# Side-chain requirements at a nanobody interface with an HSP90-like ATPase domain

The target was a histidine kinase/HSP90-like ATPase domain-containing protein from *Sphaerisporangium rufum*, possibly represented here by a single domain. The binding site lay across several β-strands and their neighbouring loops, and the binder was a 117-residue nanobody.

Target sequence: MTETAGTIGTVETMETAETGAVGRMPGIGRLAPAAVTDRTRSLYDLLAEWSRRTRVNVEVWAMPALPVADAVADAVYDVVAEVLRLVETHTAPRTLSFALTTGRGGLRLTICDDGRGAGPAGTARSAEIMKRCFRQVGGTLTVRAVAGEGLTVHGRIRP

Starting nanobody: QVQLQESGGGLVQPGGSLRLSCAASGFTFGESLLRWYRQAPGEEREFVAFIDPDEDQANYADSVKGRFTISRDNGKNTLYLQMNSLKPEDTAVYFCVAFTEDFAISWGQGTQVTVSS

Modelled complex:
Amino acid sequence: MTETAGTIGTVETMETAETGAVGRMPGIGRLAPAAVTDRTRSLYDLLAEWSRRTRVNVEVWAMPALPVADAVADAVYDVVAEVLRLVETHTAPRTLSFALTTGRGGLRLTICDDGRGAGPAGTARSAEIMKRCFRQVGGTLTVRAVAGEGLTVHGRIRP
Amino acid sequence: QVQLQESGGGLVQPGGSLRLSCAASGFTFGESLLRWYRQAPGEEREFVAFIDPDEDQANYADSVKGRFTISRDNGKNTLYLQMNSLKPEDTAVYFCVAFTEDFAISWGQGTQVTVSS
């Protein structure tokens, strides 16, 4: 089932219910001042503005508590922007699920939507762009695009 | 094949405790982001708790903070929810949910928790 967990309990969206947890967008914007950078703020603003404009719910599972290197943050931003552009072309997306974690296991970026996309051929150029963004910062990224299903993107930078 | 199976639900009196388990297989459990959700009859599903792969971060819905504890055992591929000081409003079907690089999102079948006399 590709329906996201985030649509559950999202009458106010998971992020706005304040029942509230990692998925609360305010928590990201309210990280300790020393832990928030312009790049991290830019990512939060990108997701929030996109969600308001498209009416697609953005369910944030995790955002980093500590700053990431500028080059890494730029690569993440560029990948996220490309995913958002692709999801706008999907049929009936209701939720985009987003997770960005850092810790002892390195950095993990995971994004998926519950719409219906174009599949591998229609996604191939975007997939190559996103993979290159992560390669340039020492990471790897995979893209799963199946016609009629949502897009799934996983990026990883090992410690 | 991805599998998530909840267990440990049941009937309990107000003030009681239950421990839910979610046994997982068919994916890289140690790399997954894990959540508990719940759904009461006639209501939408509600976020309960989250834990990251490295156990560096755990977060809770305000309605359960201080009463519920999420944990994971990556060696046993199992997610847990310890529920203390249970209230009638905690009555719901509880679902474990995984978000991982192997697939988008996967849901368990749910386990019923009923807090009532």
């Amino acid at each position: 089932m590709t329906e996201t967990a985030g649509t559950i309990g999202t009458v106010e969206t998971m992020e706005t219910a304040e029942t509230g947890a990692v998925g609360r967008m305010p928590g990201i914007g309210r990280l300790a001042p020393a832990a928030v950078t312009d790049r991290t703020r830019s990512l939060y603003d990108l997701l929030a503005e996109w969600s308001r404009r498209t009416r697609v719910n953005v369910e944030v599972w995790a955002m980093p508590a500590l700053p990431v290197a500028d080059a890494v943050a730029d690569a993440v931003y560029d990948v996220v922007a490309e995913v958002l552009r692709l999801v706008e072309t999907h049929t009936a997306p209701r939720t985009l699920s987003f997770a960005l974690t850092t810790g002892r296991g390195g950095l993990r970026l995971t994004i998926c939507d519950d719409g219906r996309g174009a599949g591998p051929a229609g996604t191939a150029r975007s997939a190559e762009i996103m993979k290159r963004c992560f390669r340039q910062v020492g990471g790897t990224l995979t893209v799963r695009a199946v016609a009629g299903e949502g897009l799934t993107v996983h990026g990883r930078i090992r410690p | 094949q991805v599998q998530l199976q909840e267990s440990g639900g049941g009937l309990v009196q107000p003030g009681g405790s239950l421990r839910l388990s979610c046994a997982a297989s068919g994916f890289t459990f140690g790399e997954s982001l894990l959540r508990w959700y719940r759904q009461a009859p006639g209501e939408e599903r509600e976020f309960v708790a989250f834990i990251d792969p490295d156990e560096d971060q755990a977060n809770y819905a305000d309605s359960v903070k201080g009463r519920f504890t999420i944990s994971r055992d990556n060696g046993k591929n199992t997610l847990y929810l310890q529920m203390n000081s249970l209230k009638p409003e905690d009555t719901a079907v509880y679902f474990c949910v995984a978000f991982t690089e192997d697939f988008a999102i996967s849901w368990g079948q749910g386990t019923q928790v009923t807090v009532s006399s």

The strands presented Trp61, Ala99, Thr110 and Cys112, bordered by Glu59, Arg108, Arg156 and a loop carrying Arg104. Residues are numbered sequentially along each chain, not by an antibody scheme. All structures and outcomes were computed, so every statement about binding is a prediction from a modelled interface and not a measurement. A script chose the mutations, and each candidate was built on and compared with the best design so far, called the working design.

## The arginine-rich edge and the strand face

The first candidate carried D54S/E101P. The nanobody's Asp54, in CDR2, had formed a salt bridge with target Arg108 and hydrogen bonds with Arg104 and Gly105, while Glu101 in CDR3 had rested against target His154. When these mutations were introduced, predicted binding was weakened. The candidate could not be placed reliably on the target. Serine lacks aspartate's charge and proline restricts the backbone, so either could have been responsible.

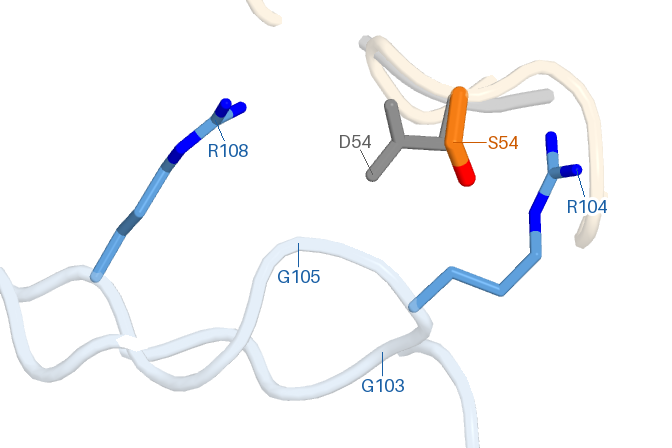
D54S beside target Arg104, Gly105 and Arg108, with the old side chain in gray, the new one in orange and target residues in blue. Throughout, dashed lines are the polar contacts of just the one model drawn; the text follows the consensus of the predictions, so the two can differ.

L34Y/F50L altered Leu34 in CDR1, which had no consistent target contact, and Phe50 in CDR2, which had lain against target Trp61 and Ala62. The binder bearing this pair was predicted to underperform the working design by a wide margin. Its binding geometry was unresolved. Leucine may have covered Trp61 less well, or the bulkier tyrosine may have disturbed the nanobody itself.

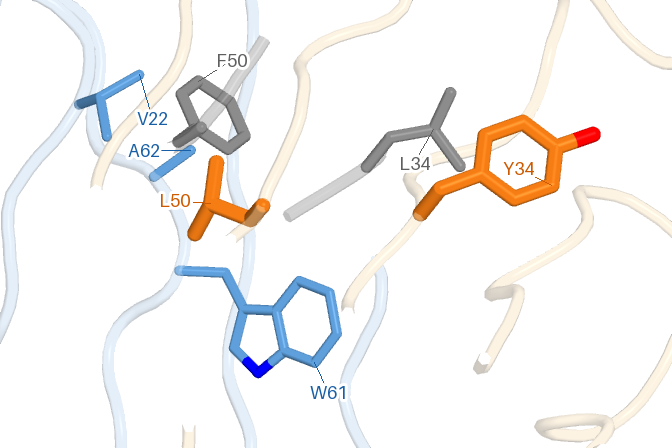
F50L and L34Y with target Val22, Trp61 and Ala62.

F99Y/F103I changed two CDR3 residues. Phe99 had packed against target Trp61, Ser97, Ala99, Thr110 and Cys112, whereas Phe103 had only grazed Thr152 and His154. Following these mutations, the complex showed essentially unchanged predicted binding, and the starting design was kept. In a shifted pose, Tyr99 retained Trp61, Thr110 and Cys112, and Ile103 brushed target Arg144. New contacts from the nanobody's Tyr37 to target Glu59, and from Phe50 to target Thr101, may have offset the losses.

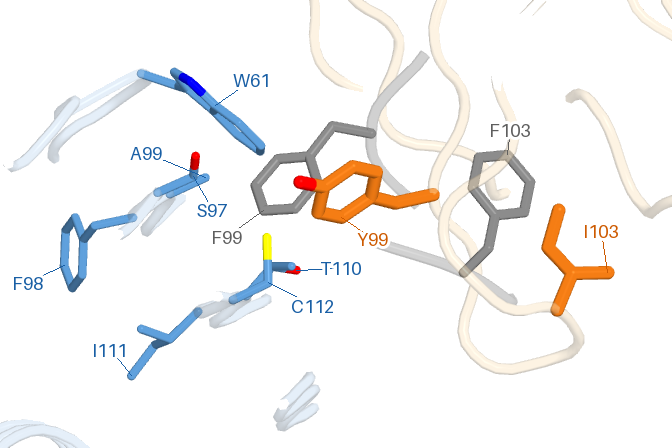
F99Y and F103I, shown with target Trp61, Ser97, Ala99, Thr110 and Cys112.

E31D/F99L replaced the same central phenylalanine together with Glu31 in CDR1, which had formed salt bridges with target Arg108 and Arg156. Under these mutations, the modelled interface became weaker. The pose moved, Asp31 scarcely reached either arginine, and Leu99 kept only Trp61 and Thr110. Both replacements preserved charge or hydrophobicity but were shorter, suggesting that reach mattered at one or both positions.

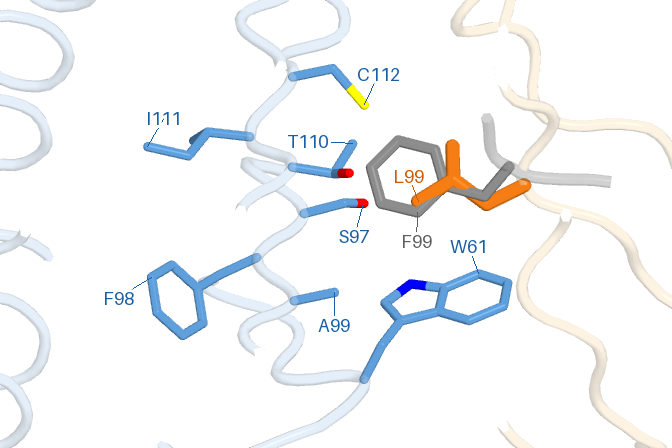
F99L among target Trp61, Ser97, Ala99, Thr110 and Cys112.

F50V/F99Y exchanged the two nanobody phenylalanines that had shared target Trp61. With this pair introduced, predicted binding was greatly weakened, and no dependable pose emerged. Because Tyr99 had been tolerated earlier, suspicion fell on the small, branched Val50, although neither mutation was tested alone.

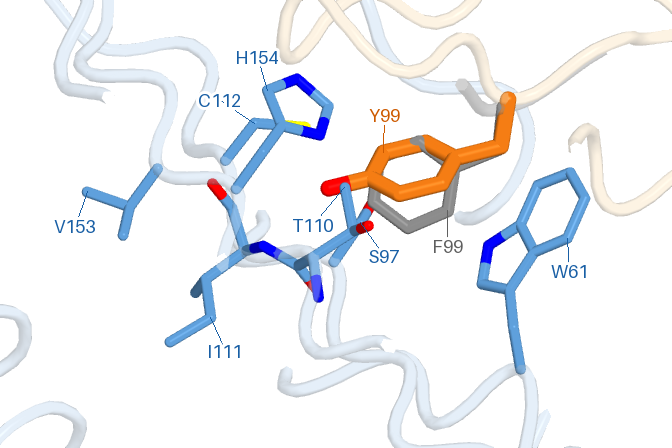
F99Y near target Trp61, Thr110 and Cys112, with the variant laid onto the earlier design's pose.

D54W/A104Q replaced the aspartate held between target Arg104 and Arg108, along with a CDR3 alanine that had made slight contact with target Thr152. This binder was predicted to fall far short of the working design. Its position on the target remained uncertain. Tryptophan removed a charge and added bulk in a polar setting, while glutamine may have crowded the strand face.

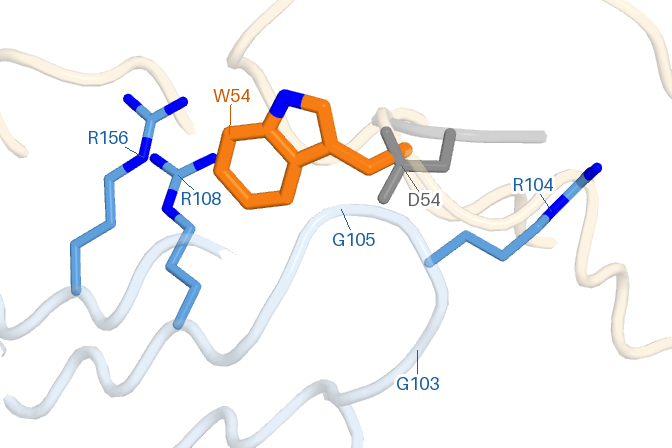
D54W with target Arg104, Gly105, Arg108 and Arg156.

D54S/T100S again substituted Asp54, this time with Thr100 in CDR3, which had lightly touched target Thr110. The resulting complex showed impaired predicted binding. Ser54 only skimmed target Arg104, without the salt bridge or hydrogen bonds, and Ser100 made no lasting contact. As the pose shifted, the nanobody's Pro53 left target Arg108 and Phe99 left Cys112. Loss of the aspartate's polar network seemed the likelier cause.

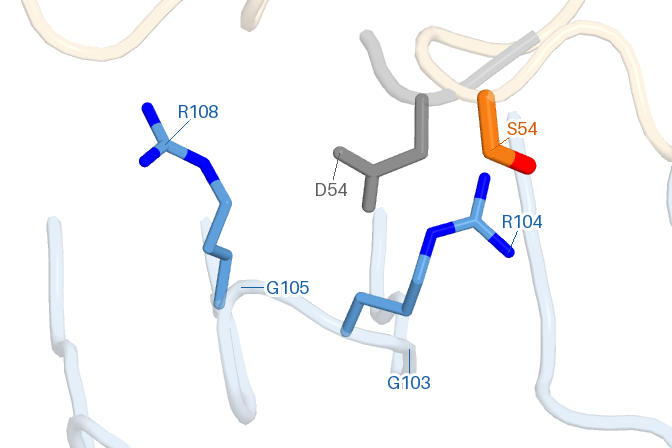
D54S beside Arg108 and the target loop from Gly103 to Gly105.

L33F/F99M combined a mutation at Leu33 in CDR1, which had barely reached target Trp61, Ala99 and Thr101, with another replacement of the broadly packed Phe99. Under this pair, the modelled interface became much stronger, and the candidate became the working design. Phe33 packed against all three residues as well as target Arg108 and Thr110. Met99 retained every partner of the phenylalanine, and in the adjusted pose the nanobody's Asp56 settled against target Arg104. The larger ring plausibly filled unused space while the flexible methionine adapted beside it, but their contributions were not separated.

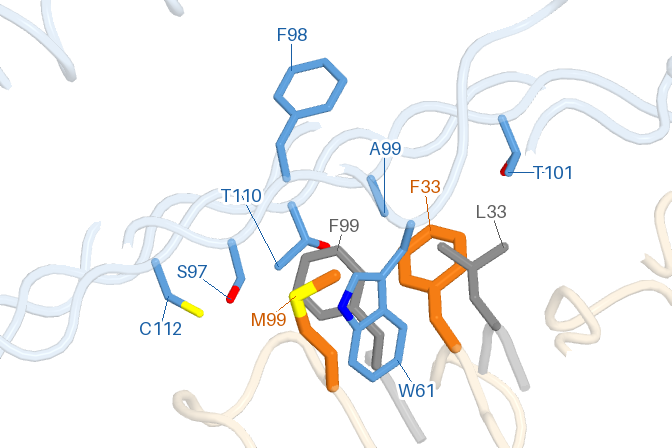
F99M and L33F with target Trp61, Ser97, Ala99, Thr101, Thr110 and Cys112.

## CDR2 and the surroundings of Trp61

D54N alone replaced the nanobody aspartate that bridged to target Arg108 and hydrogen-bonded to Arg104 and Gly105. When it was introduced, predicted binding was weakened. Asn54 kept the backbone hydrogen bond to Arg104, but the pose shifted, the Gly105 bond disappeared and the Arg108 salt bridge became a neutral hydrogen bond. Since the two side chains are nearly the same size, the carboxylate itself appeared important, consistent with the serine and tryptophan candidates.

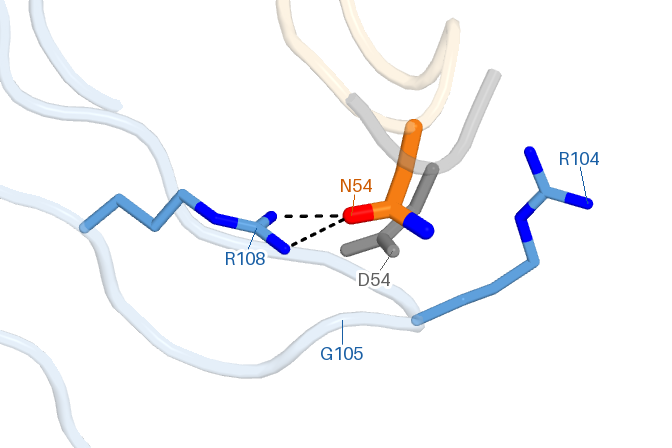
D54N with target Arg104, Gly105 and Arg108.

D56L changed the other nearby CDR2 aspartate, which had packed against target Gly103 and Arg104 and bound the latter through both a salt bridge and a hydrogen bond to its backbone. The binder bearing D56L was predicted to underperform the working design severely. Leu56 preserved the packing in an altered pose but lost both polar interactions. Hydrophobic contact apparently could not replace charge pairing on this loop.

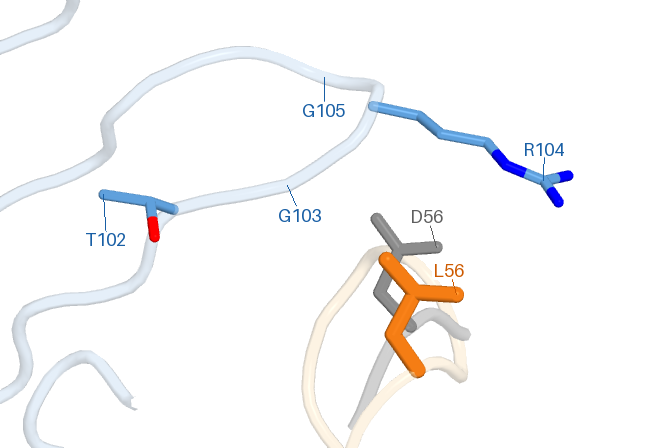
D56L against the target loop from Thr102 to Gly105.

V97F enlarged a valine at the base of CDR3 that had rested on target Trp61. Following this mutation, the complex showed impaired predicted binding. Phe97 hardly touched Trp61, and the nanobody shifted, bringing its Trp107 against target Ile8. The ring was probably too large for the space the valine had occupied.

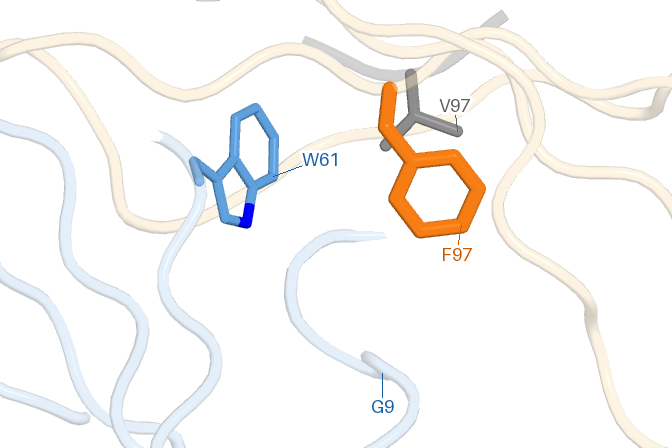
V97F with target Gly9 and Trp61.

A58I/N59T altered the end of CDR2, where Ala58 had no persistent target contact and Asn59 had grazed target Trp61. Under these mutations, the modelled interface became stronger, and both were carried forward. Neither new residue contacted the target steadily, although the pose changed and the nanobody's Gln57 now packed against target Thr101. The contacts did not fully explain the gain; two β-branched residues may have favoured a better-fitting strand conformation.

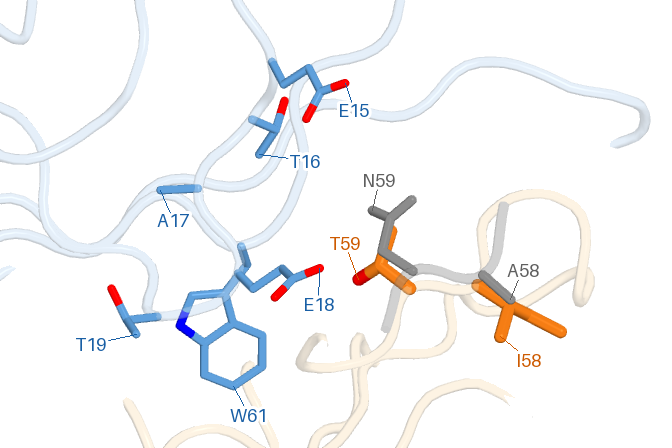
N59T and A58I, shown with target Trp61 and the stretch from Glu15 to Thr19.

Q57T then shortened the CDR2 glutamine lying against target Thr101. When it was introduced, predicted binding was left essentially unchanged, and Gln57 was retained. After a shift in pose, Thr57 made only glancing contacts with target Ala62, Thr101 and Thr102. The glutamine's packing therefore seemed dispensable.

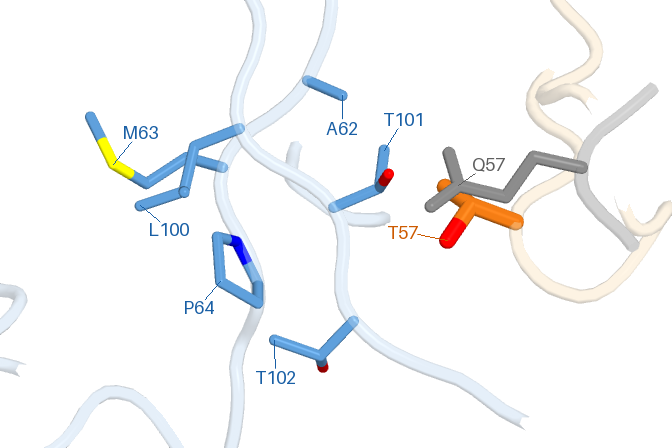
Q57T near target Ala62, Met63, Thr101 and Thr102.

## CDR3 and the margins of the site

T100I/I105F changed two CDR3 positions. Thr100 had lightly touched target Thr110 and Thr152, and Ile105 had packed against Trp61, Ser97 and Cys112. This binder was predicted to perform far below the working design. Phe105 kept the same partners and Ile100 had no stable contact, while the displaced nanobody brought Asp56 against target Gly103. These contacts did not account for so large a loss, though crowding or an altered loop shape was possible.

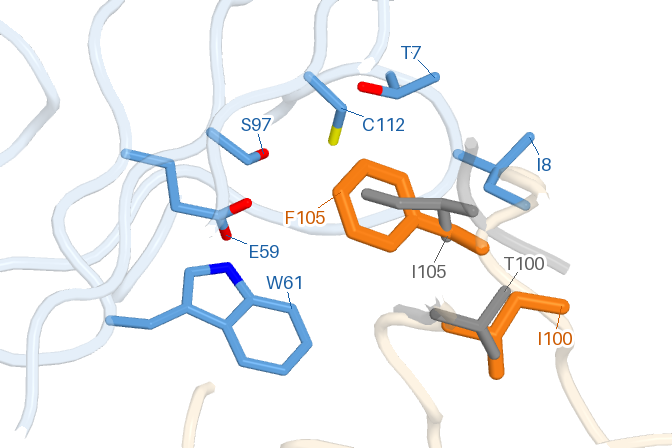
I105F and T100I with target Glu59, Trp61, Ser97 and Cys112.

A104G removed the methyl group of a CDR3 alanine that, in the working design, lay against target Cys112. Following this mutation, the complex showed improved predicted binding, and it became the working design. Gly104 formed a backbone hydrogen bond with target Thr152. In the new pose, the nanobody's Phe103 packed against target Arg144 and Met99 exchanged Cys112 for Phe98, while Arg35 lost its hydrogen bond to the backbone of target Val60. Glycine's small size and flexibility probably let the loop's backbone approach the strand.

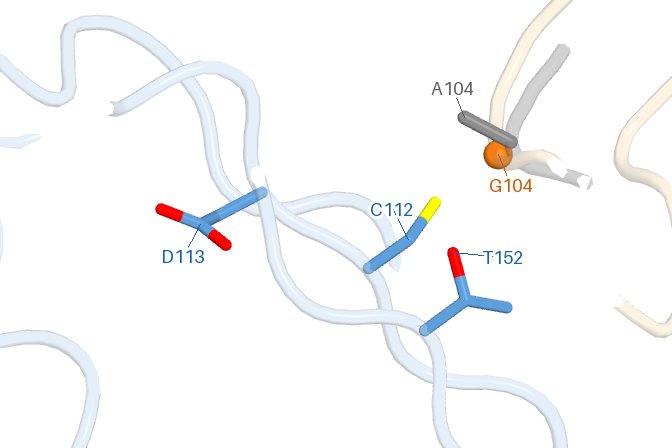
A104G with target Cys112, Asp113 and Thr152.

E31Y/G104A replaced the glutamate paired with target Arg108 and Arg156 and restored the alanine in place of the glycine bonded to Thr152. Under this pair, the modelled interface became much weaker. Tyr31 only brushed Arg108, and Ala104 had no steady contact. The pose rearranged, gaining hydrogen bonds to target Val60 and Thr101 but losing the one to Gly105 and some CDR3 packing. Reversing the glycine probably explained part of the decline, and the missing salt bridges plausibly added to it.

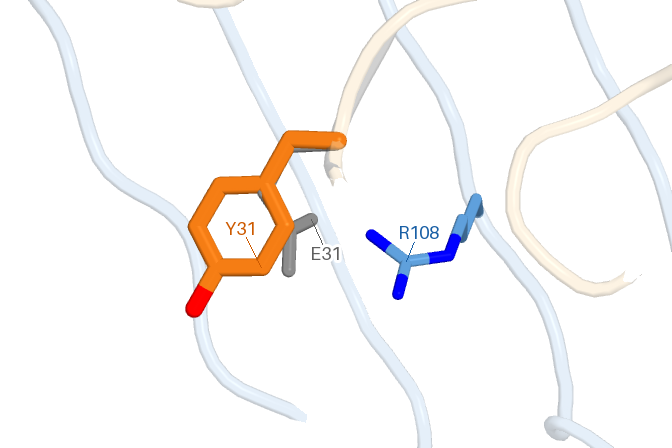
E31Y beside target Arg108, with the old binder laid onto the new pose.

F50L/D102W replaced the CDR2 phenylalanine on target Trp61 and Ala62 and a CDR3 aspartate in marginal contact with Thr142, Arg144 and Thr152. When these mutations were introduced, predicted binding was weakened. Trp102 packed along target Thr142, Val143 and Arg144, but Leu50 kept only Trp61. As the nanobody moved, Phe33 lost target Arg108 and Thr110, and Gln57 lost a hydrogen bond to the backbone of target Met63. The added peripheral contact apparently did not repay the losses at the centre.

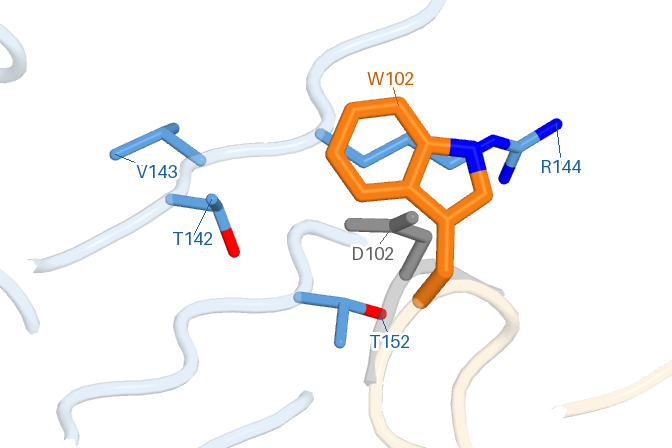
D102W with target Thr142, Val143, Arg144 and Thr152.

## The interface as a whole

The best design carried L33F/A58I/N59T/F99M/A104G. It was predicted to bind far better than the starting nanobody, and its interface was modelled with confidence.

Final nanobody: QVQLQESGGGLVQPGGSLRLSCAASGFTFGESFLRWYRQAPGEEREFVAFIDPDEDQITYADSVKGRFTISRDNGKNTLYLQMNSLKPEDTAVYFCVAMTEDFGISWGQGTQVTVSS

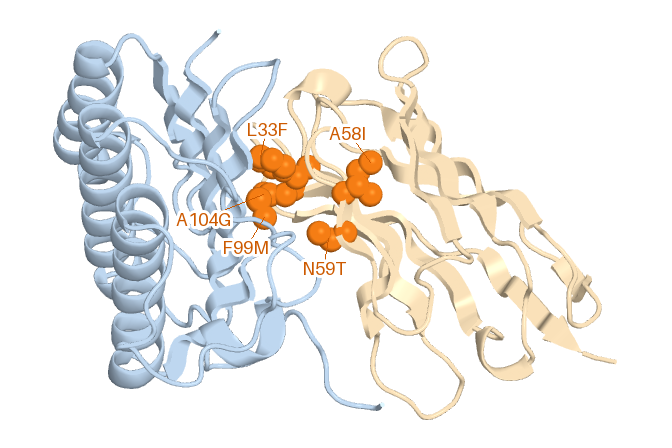
The final complex, with the target in pale blue, the nanobody in pale orange and side chains that differ from the start as orange spheres.

The predictions favoured a closely fitted hydrophobic centre with an acidic edge. Over target Trp61 and the adjoining strands, the preferred nanobody residues were aromatic Phe33 and Phe50, flexible Met99, and the compact, branched Val97 and Ile105. At the edge, Asp54 and Asp56 supplied carboxylates to target Arg108 and Arg104, each supported by a single mutation, while Glu31 reached Arg108 and Arg156. On the opposite side, the nanobody's Arg35 and Tyr37 engaged target Glu59, although neither was varied. Glycine was preferred at nanobody position 104, where the backbone met target Thr152, and the Ile58/Thr59 pair appeared to help indirectly.

The predictions argued most directly against neutralising Asp54 or Asp56 and against placing phenylalanine at position 97. With less certainty, because the mutations came in pairs, they also disfavoured shortening or neutralising Glu31, shrinking Phe50, and adding bulk at nanobody positions 104 and 105.